The target, the cell cycle checkpoint protein RAD1 from Thripinae (possibly a single domain of it), had this sequence: MYVQEREDDDNCLFIAKIDNVKSVNSVIKSLNFAQEAVCFCSKDGLKVTVEIAKCVQASAFIQLDIFQEYSFNDEDQLIFKVDFHTLVECLNMFEASGMSATVDIRVQGPGQPLLLMLEEDGTILDSSIKTSDPGEVADFSFADDSVINKVILRSEFLKEILDEMDSSCDLVGIELSATFPYFRFHTSSRLGESEFHVEKTSEMIEFFDCKVRTAFRYRYDHLKHTIKAIGVSQKVSMRMDENGLLCFQCMMKMDDGQICFVEFFVSGGLNV

The starting design was an 80-residue minibinder: MVDIDFDGLSEDNPYIIISEKDNGDEKVFIAYRDKDGDLLVEAKYYKDASSEPELIRRLKFKKEDKNYEEARLLAELAVQ

The predicted pose of the binder on its target:
């Protein structure tokens, strides 16, 4: 099967090609809890950001190493919004049949559609996805030197902790301390209270730095969105500032050994 | 679920699906063969009764290619 070759490369502000779309699909699917995504294209790579209720923001960072071809012809960024379900659907068209589909990603310029060409075994699917103005995108980030607590742990361990929580619980308490009990989770539900104590010396903890004791509560409804990304990642860095802004940075190792990150910011922590 | 005789299509005998939802969303699927015998498939999705499509997808199959799996998938999506 043929599709005509795309127009001259010089007519596109952004061009990117990936030989194996499967690896990117797992990263993108880990964000599948929002209706819209904002894409940031720059000379440094592609960032895809989703947000829910101004309280949870997740970003997938697809760096240059992932791409077999990457061209961005501007000094700044190209930022646009797309329907997230449409983006995922288009990227997964060959999921059932394919081991290895390639994808060619192009945007001619601001306001122009997102063009995806997927190819597997001679079959080519061209998709043209309408883009829109991104509007205001919340700046979820830590201020310089604001991180007071950082813990790096195996993803399987954190996933087990989150999965064991009663789905009916409202709030999840997360306490970090430089002294005993060091690290614990606390939930309360109609069925009772639960605590999960983590030993500082546990082999599942790879790094533990706590400058200030913190004890914040977060809505389970917000934290549950992290579970899919944690489940496909190998390590998670938990970082927190003094106001309870929480970040889960999930490290995902690709089949070719390349590393991709998905970061979740959860705001609105409440003192325990 | 959608049974299409792709081999029997022609320029003058296309297969068309138009699916319209209560909320004004519309899906259009067209499959036909050009005069060279190649199969062309186009699927468009319109949101909220918009005149501009939210998504356009296109496939082209050489006349020798008998694997229509992706074309059937687009047709099935058009009826959802």
């Amino acid at each position: 099967m043929y599709v005509q070759e795309r127009e001259d490369d010089d007519n596109c502000l952004f061009i990117a090609k990936i030989d194996n779309v499967k690896s990117v699909n797992s990263v993108i699917k880990s964000l599948n809890f929002a209706q819209e995504a904002v894409c940031f294209c720059s000379k440094d790579g592609l960032k895809v950001t989703v947000e829910i209720a101004k309280c949870v923001q997740a970003s997938a960072f697809i760096q240059l190493d992932i791409f077999q071809e990457y061209s961005f012809n501007d000094e700044d960024q190209l930022i646009f919004k797309v329907d997230f379900h449409t983006l995922v659907e288009c990227l997964n068209m060959f999921e059932a049949s394919g081991m290895s589909a390639t994808v060619d990603i192009r945007v001619q310029g601001p306001g122009q559609p997102l063009l995806l060409m997927l190819e597997e075994d001679g079959t080519i699917l061209d998709s043209s996805i309408k883009t829109s103005d991104p509007g205001e995108v919340a700046d979820f980030s830590f201020a310089d030197d604001s991180v007071i607590n950082k813990v790096i742990l195996r993803s399987e361990f954190l996933k087990e902790i989150l999965d064991e929580m009663d789905s009916s619980c409202d709030l999840v308490g997360i306490e970090l301390s430089a002294t005993f009990p060091y690290f614990r989770f606390h939930t309360s539900s109609r069925l009772g209270e639960s605590e999960f104590h983590v030993e500082k010396t546990s082999e599942m903890i790879e790094f533990f730095d706590c400058k200030v004791r913190t004890a914040f509560r977060y809505r389970y409804d917000h934290l549950k969105h992290t579970i899919k990304a944690i489940g496909v990642s190998q390590k998670v860095s938990m970082r927190m500032d003094e106001n309870g802004l929480l970040c889960f940075q999930c490290m995902m190792k690709m089949d070719d050994g390349q590393i991709c990150f998905v970061e979740f910011f959860v705001s609105g922590g409440l003192n325990v | 679920m959608v049974d299409i005789d792709f081999d029997g299509l022609s320029e003058d005998n296309p297969y068309i699906i138009i699916s319209e939802k209560d909320n004004g969303d519309e899906k259009v699927f067209i499959a036909y063969r050009d005069k060279d015998g190649d199969l062309l498939v186009e699927a468009k999705y319109y949101k909220d009764a918009s005149s501009e499509p939210e998504l356009i997808r296109r496939l082209k199959f050489k006349k020798e290619d008998k694997n229509y799996e992706e074309a059937r998938l687009l047709a099935e999506l058009a009826v959802q």

The site had two parts. A target strand, T123 to I129, paired with the binder's fourth strand through backbone hydrogen bonds. Beside it, a helical surface bearing target T86, E89, C90 and M93 met side chains from that binder strand and from the binder's helix.

All structures and outcomes here were computed, with binding judged from predicted interfaces and never measured. Each mutant carried one or more swaps in the binder and was compared with the reference, the best design up to that point, from which it was made.

The first mutant, L73R, replaced a helix leucine that lay against target M93. Predicted affinity was far higher, and this became the reference. The arginine had no stable partner in this model, but binder K60 gained a backbone hydrogen bond with target I124 and binder K62 reached target G122, while binder R57 and E70 lost some packing. The benefit may have come indirectly, through longer strand pairing.

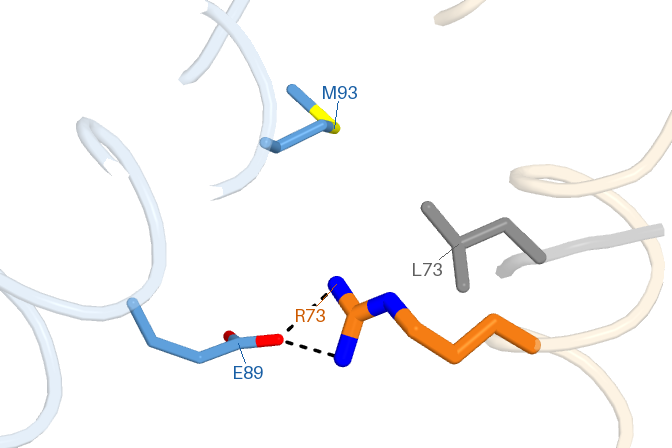
L73R near target E89 and M93, with the old side chain in gray, the new one in orange and target residues in blue. Here and below, any dashes link polar atoms that lie close in one sampled model; only those that persist from model to model count as bonds in the text.

R57I removed a fourth-strand arginine that formed a salt bridge with target E89 and touched target M93. The mutant was more likely to bind, by the model, and the swap was kept. Isoleucine retained the methionine contact, binder L74 joined it there, and binder R58 gained a salt bridge with target D126. A branched hydrophobic residue suits both a strand and a methionine neighbor, which plausibly outweighed the lost charge pair.

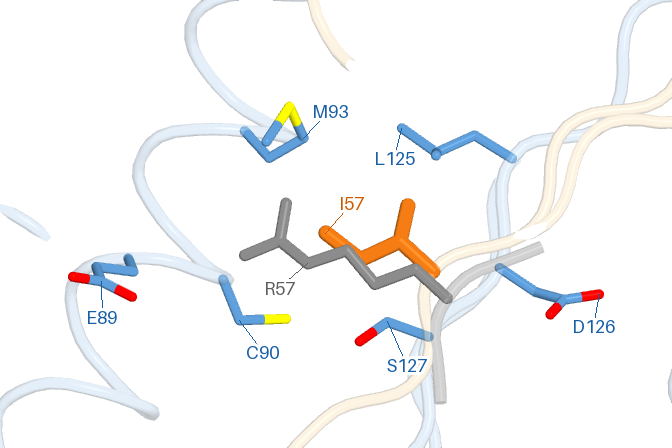
R57I among target E89, C90, M93 and L125 to S127.

A43Y, F61I and E70I came together. Binder A43 had no regular partner, F61 rested on target T123, and E70 on target S97. The set was predicted to stabilize the complex, and all three entered the reference. Y43 only grazed target E89, I61 made no lasting contact, and I70 stayed on the serine. Isoleucine may have suited this largely nonpolar surface better than glutamate, but no single swap could be credited.

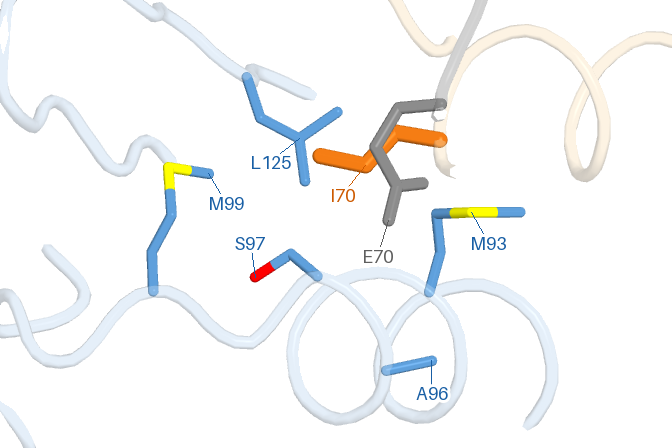
E70I with target M93, A96, S97, M99 and L125.

The next mutant combined K62D, at a loop lysine touching target G122, with L74F and L77F, at two helix leucines on target M93. Predicted affinity was lower, so the reference stood. D62 scarcely reached the glycine, while both rings kept the methionine, F74 adding target L125 and F77 adding target N92 and A96. The rings may have crowded the helices, or the aspartate may have been repelled by nearby target D121.

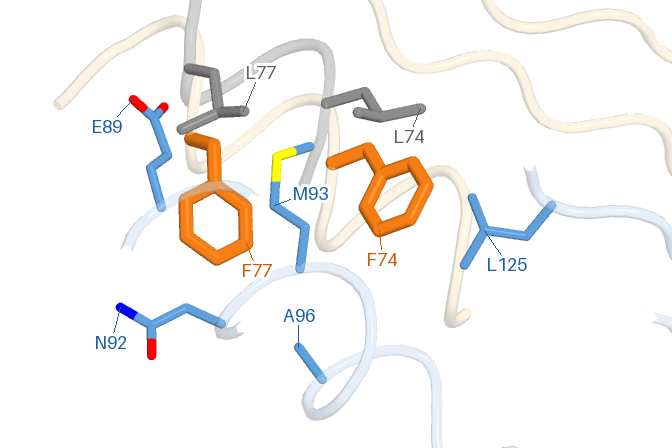
L74F and L77F facing target E89, N92, M93, A96 and L125.

E54Y changed a fourth-strand glutamate that touched target T86 and K130 and sat against the like charge of target D83. Predicted affinity was about the same, and the swap was not kept. Tyrosine lay on target D83 and K130 and preserved the backbone hydrogen bond to the latter. The charge repulsion had apparently cost little.

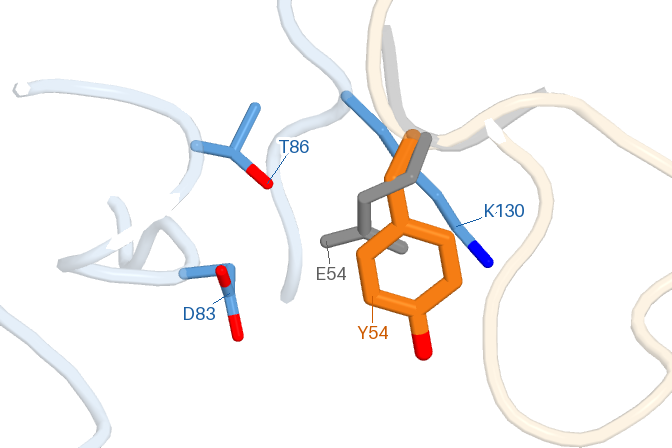
E54Y beside target D83, T86 and K130.

The same glutamate was swapped in a mutant carrying E54K, I56L and R73W. Binder I56 had hydrogen bonded through its backbone to target S127 and S128, and R73 by now lay on target M93 and A96. This combination was predicted to destabilize the complex greatly and was dropped. K54 formed a salt bridge with target D83, but L56 lost the bond to target S127, W73 lost target A96, and binder L74 came off target M93. The bulky tryptophan may have disturbed helix packing, though its effect was not isolated.

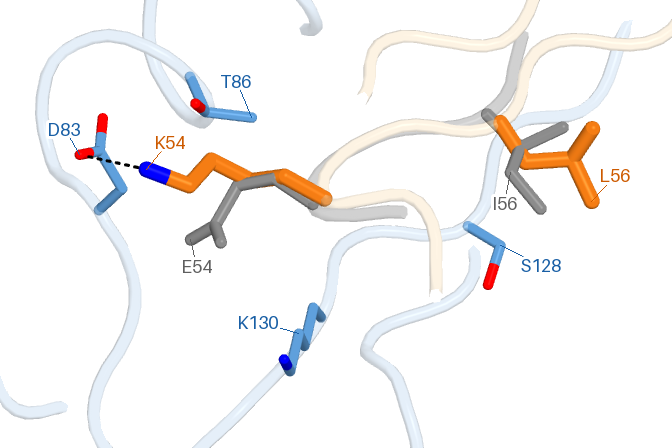
E54K and I56L with target D83, T86, S128 and K130.

I56M altered only the strand isoleucine bonded to target S127 and S128. By the model, binding was about as likely as before, and the reference stayed. Methionine lost the first bond but kept the second and leaned on target S128. Pairing between backbones probably mattered more here than the side chain.

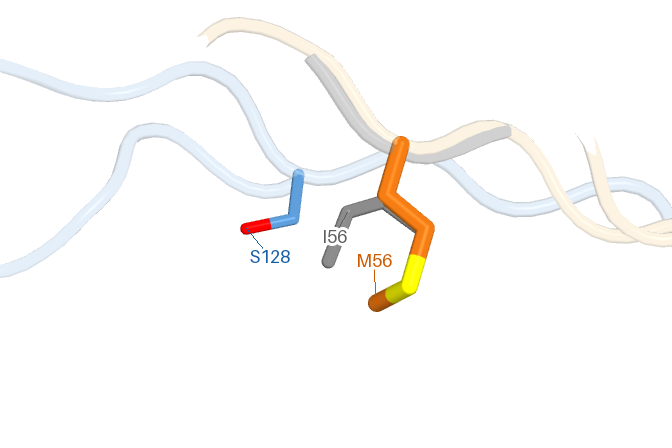
I56M next to target S128.

Another mutant joined E26K, K60F and K62A. Binder E26, on the second strand, had no consistent contact, K60 paired its backbone with target I124, and K62 touched target G122. Predicted affinity hardly moved, and none was carried forward. F60 kept the backbone bond and added packing against target M1, Y2 and I124, while K26 stayed free and A62 just brushed the glycine. The added contacts were perhaps worth little, or were offset by the other swaps.

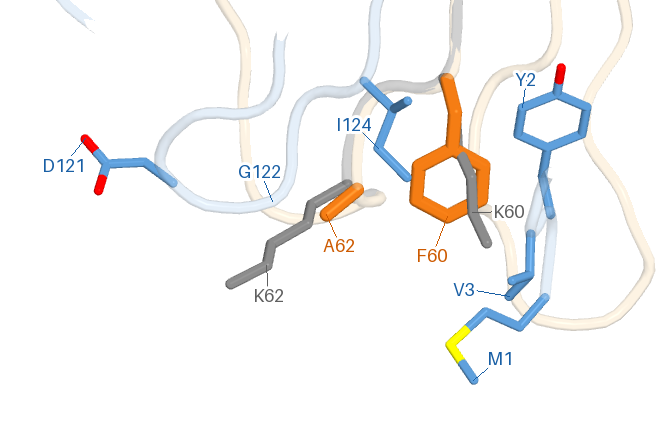
K60F and K62A near target M1 to V3, D121, G122 and I124.

R58F replaced the strand arginine that held target D126 by both a salt bridge and a backbone hydrogen bond. The predicted stability of the complex was essentially unchanged, so arginine stayed. Phenylalanine kept the backbone bond and touched target V3, suggesting that the salt bridge was dispensable or that new packing made up for it.

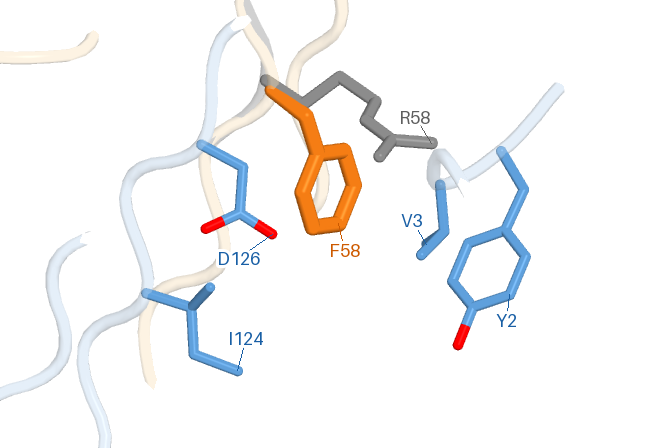
R58F with target Y2, V3, I124 and D126.

Y45N, K62H and R73F were made together. Binder Y45, on the third strand, had skimmed target T86, K62 had touched target G122, and R73 had covered target M93 and A96. The model found this mutant less likely to bind, and it was set aside. N45 hydrogen bonded to target E89, H62 hardly met the glycine, and F73 kept both of the arginine's partners. As in the mutant with W73, binder L74 lost target M93, hinting that a large aromatic residue at 73 displaced its neighbor, although the other swaps could have contributed.

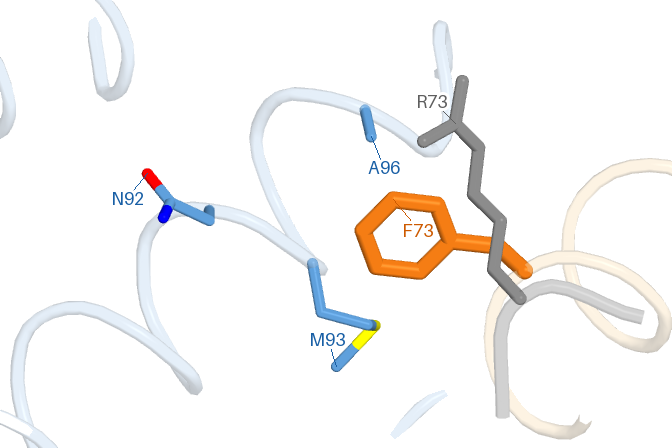
R73F against target N92, M93 and A96.

I56A shortened the isoleucine whose backbone bonded to target S127 and S128. Predicted affinity stayed about level, leaving the reference in place. Alanine kept only the bond to target S128, again suggesting that this position served mainly through its backbone.

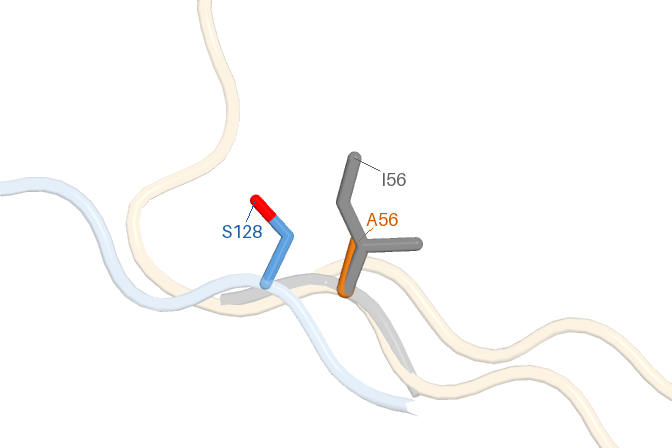
I56A beside target S128.

I70N put a small polar amide in place of the helix isoleucine resting on target S97. Predicted affinity was far lower, and isoleucine was retained. Asparagine left the serine and contacted target M93 and F94. An amide against such nonpolar side chains probably gave up hydrogen bonds to water without replacing them, and asparagine also favors helices poorly.

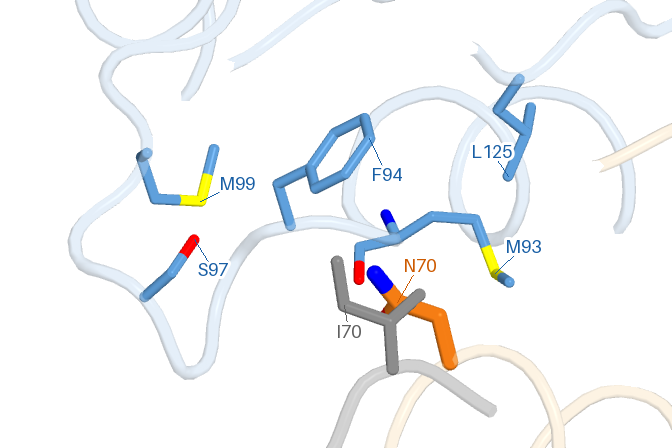
I70N among target M93, F94, S97, M99 and L125.

E54W exchanged the glutamate lying on target D83, T86 and K130. The mutant was about as likely to bind as the reference, by the model, and was not adopted. Like tyrosine, tryptophan touched the aspartate and lysine and kept the backbone bond. A larger ring seemed to offer no net benefit among these charged neighbors.

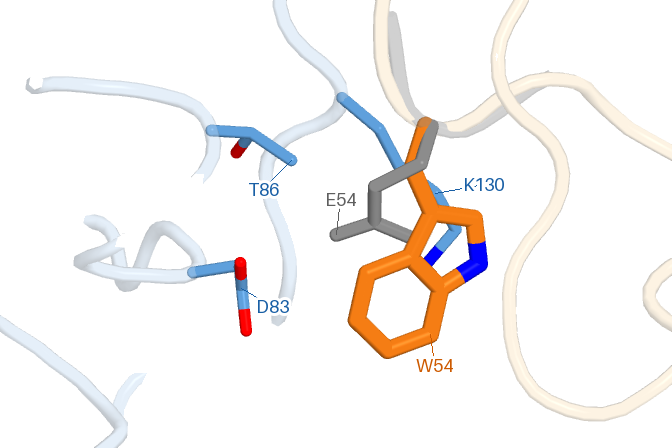
E54W with target D83, T86 and K130.

R73H changed just the arginine on target M93 and A96. The swap was predicted to be roughly neutral and was not kept. Histidine touched only the methionine, so the alanine contact appeared unnecessary. Histidine and arginine are both polar, which may have set them apart from leucine, phenylalanine and tryptophan here.

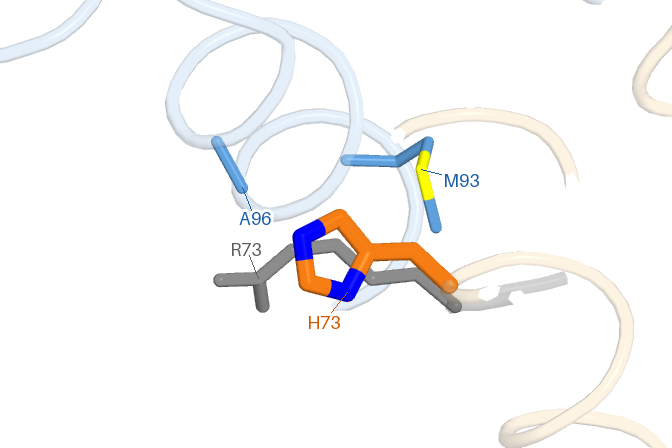
R73H near target M93 and A96.

R58Y replaced the arginine salt-bridged to target D126. Predicted affinity was similar, and the reference held. Tyrosine lay against target M1 and D126 with the backbone bond intact, further evidence that the charge pair was replaceable.

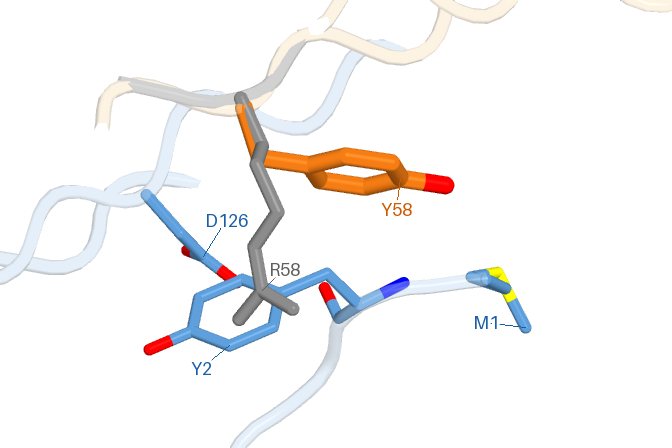
R58Y beside target M1, Y2 and D126.

R58V gave that same partner of target D126 a small branched side chain. The complex was predicted to be about equally stable, and the swap was left out. Valine touched target V3 and kept the backbone bond, the feature shared by every residue tried here and probably the important one.

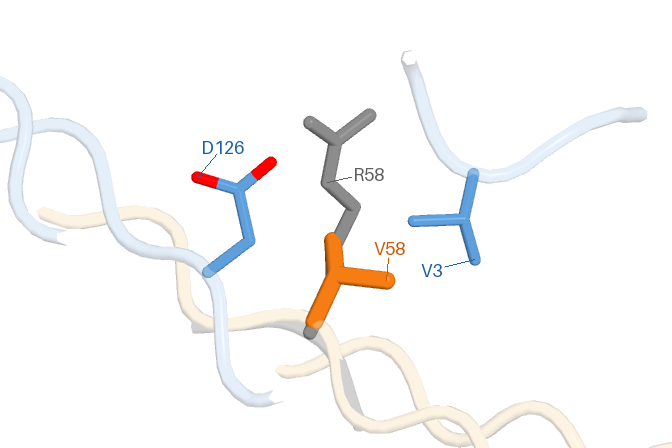
R58V with target V3 and D126.

The best design overall carried L73R, R57I, A43Y, F61I and E70I. Its interface was modelled with confidence, and its predicted affinity was far higher than that of the start. Its sequence was: MVDIDFDGLSEDNPYIIISEKDNGDEKVFIAYRDKDGDLLVEYKYYKDASSEPELIIRLKIKKEDKNYEIARRLAELAVQ

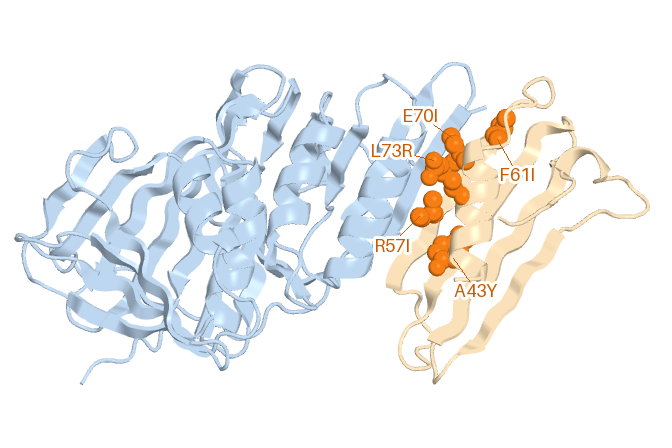
The whole final complex, with the target in pale blue, the binder in pale orange and side chains that differ from the start as orange spheres.

The predictions favored a binder that paired the backbone of positions 54, 56, 58 and 60 with target K130, S128, D126 and I124. Side chains at those positions could vary, and extra aromatic contacts there brought no clear gain. Side chains mattered more against the target helix, where the favored design placed aliphatic residues: L55 on target T86 and C90, I57, L74 and L77 around target M93, and I70 on target S97. Nearby, binder L59 covered target L125. At binder position 73 the model preferred a polar residue, arginine or histidine, to leucine. It argued strongly against asparagine at 70 and, less certainly because those swaps came in groups, against large aromatic residues at 73, 74 and 77.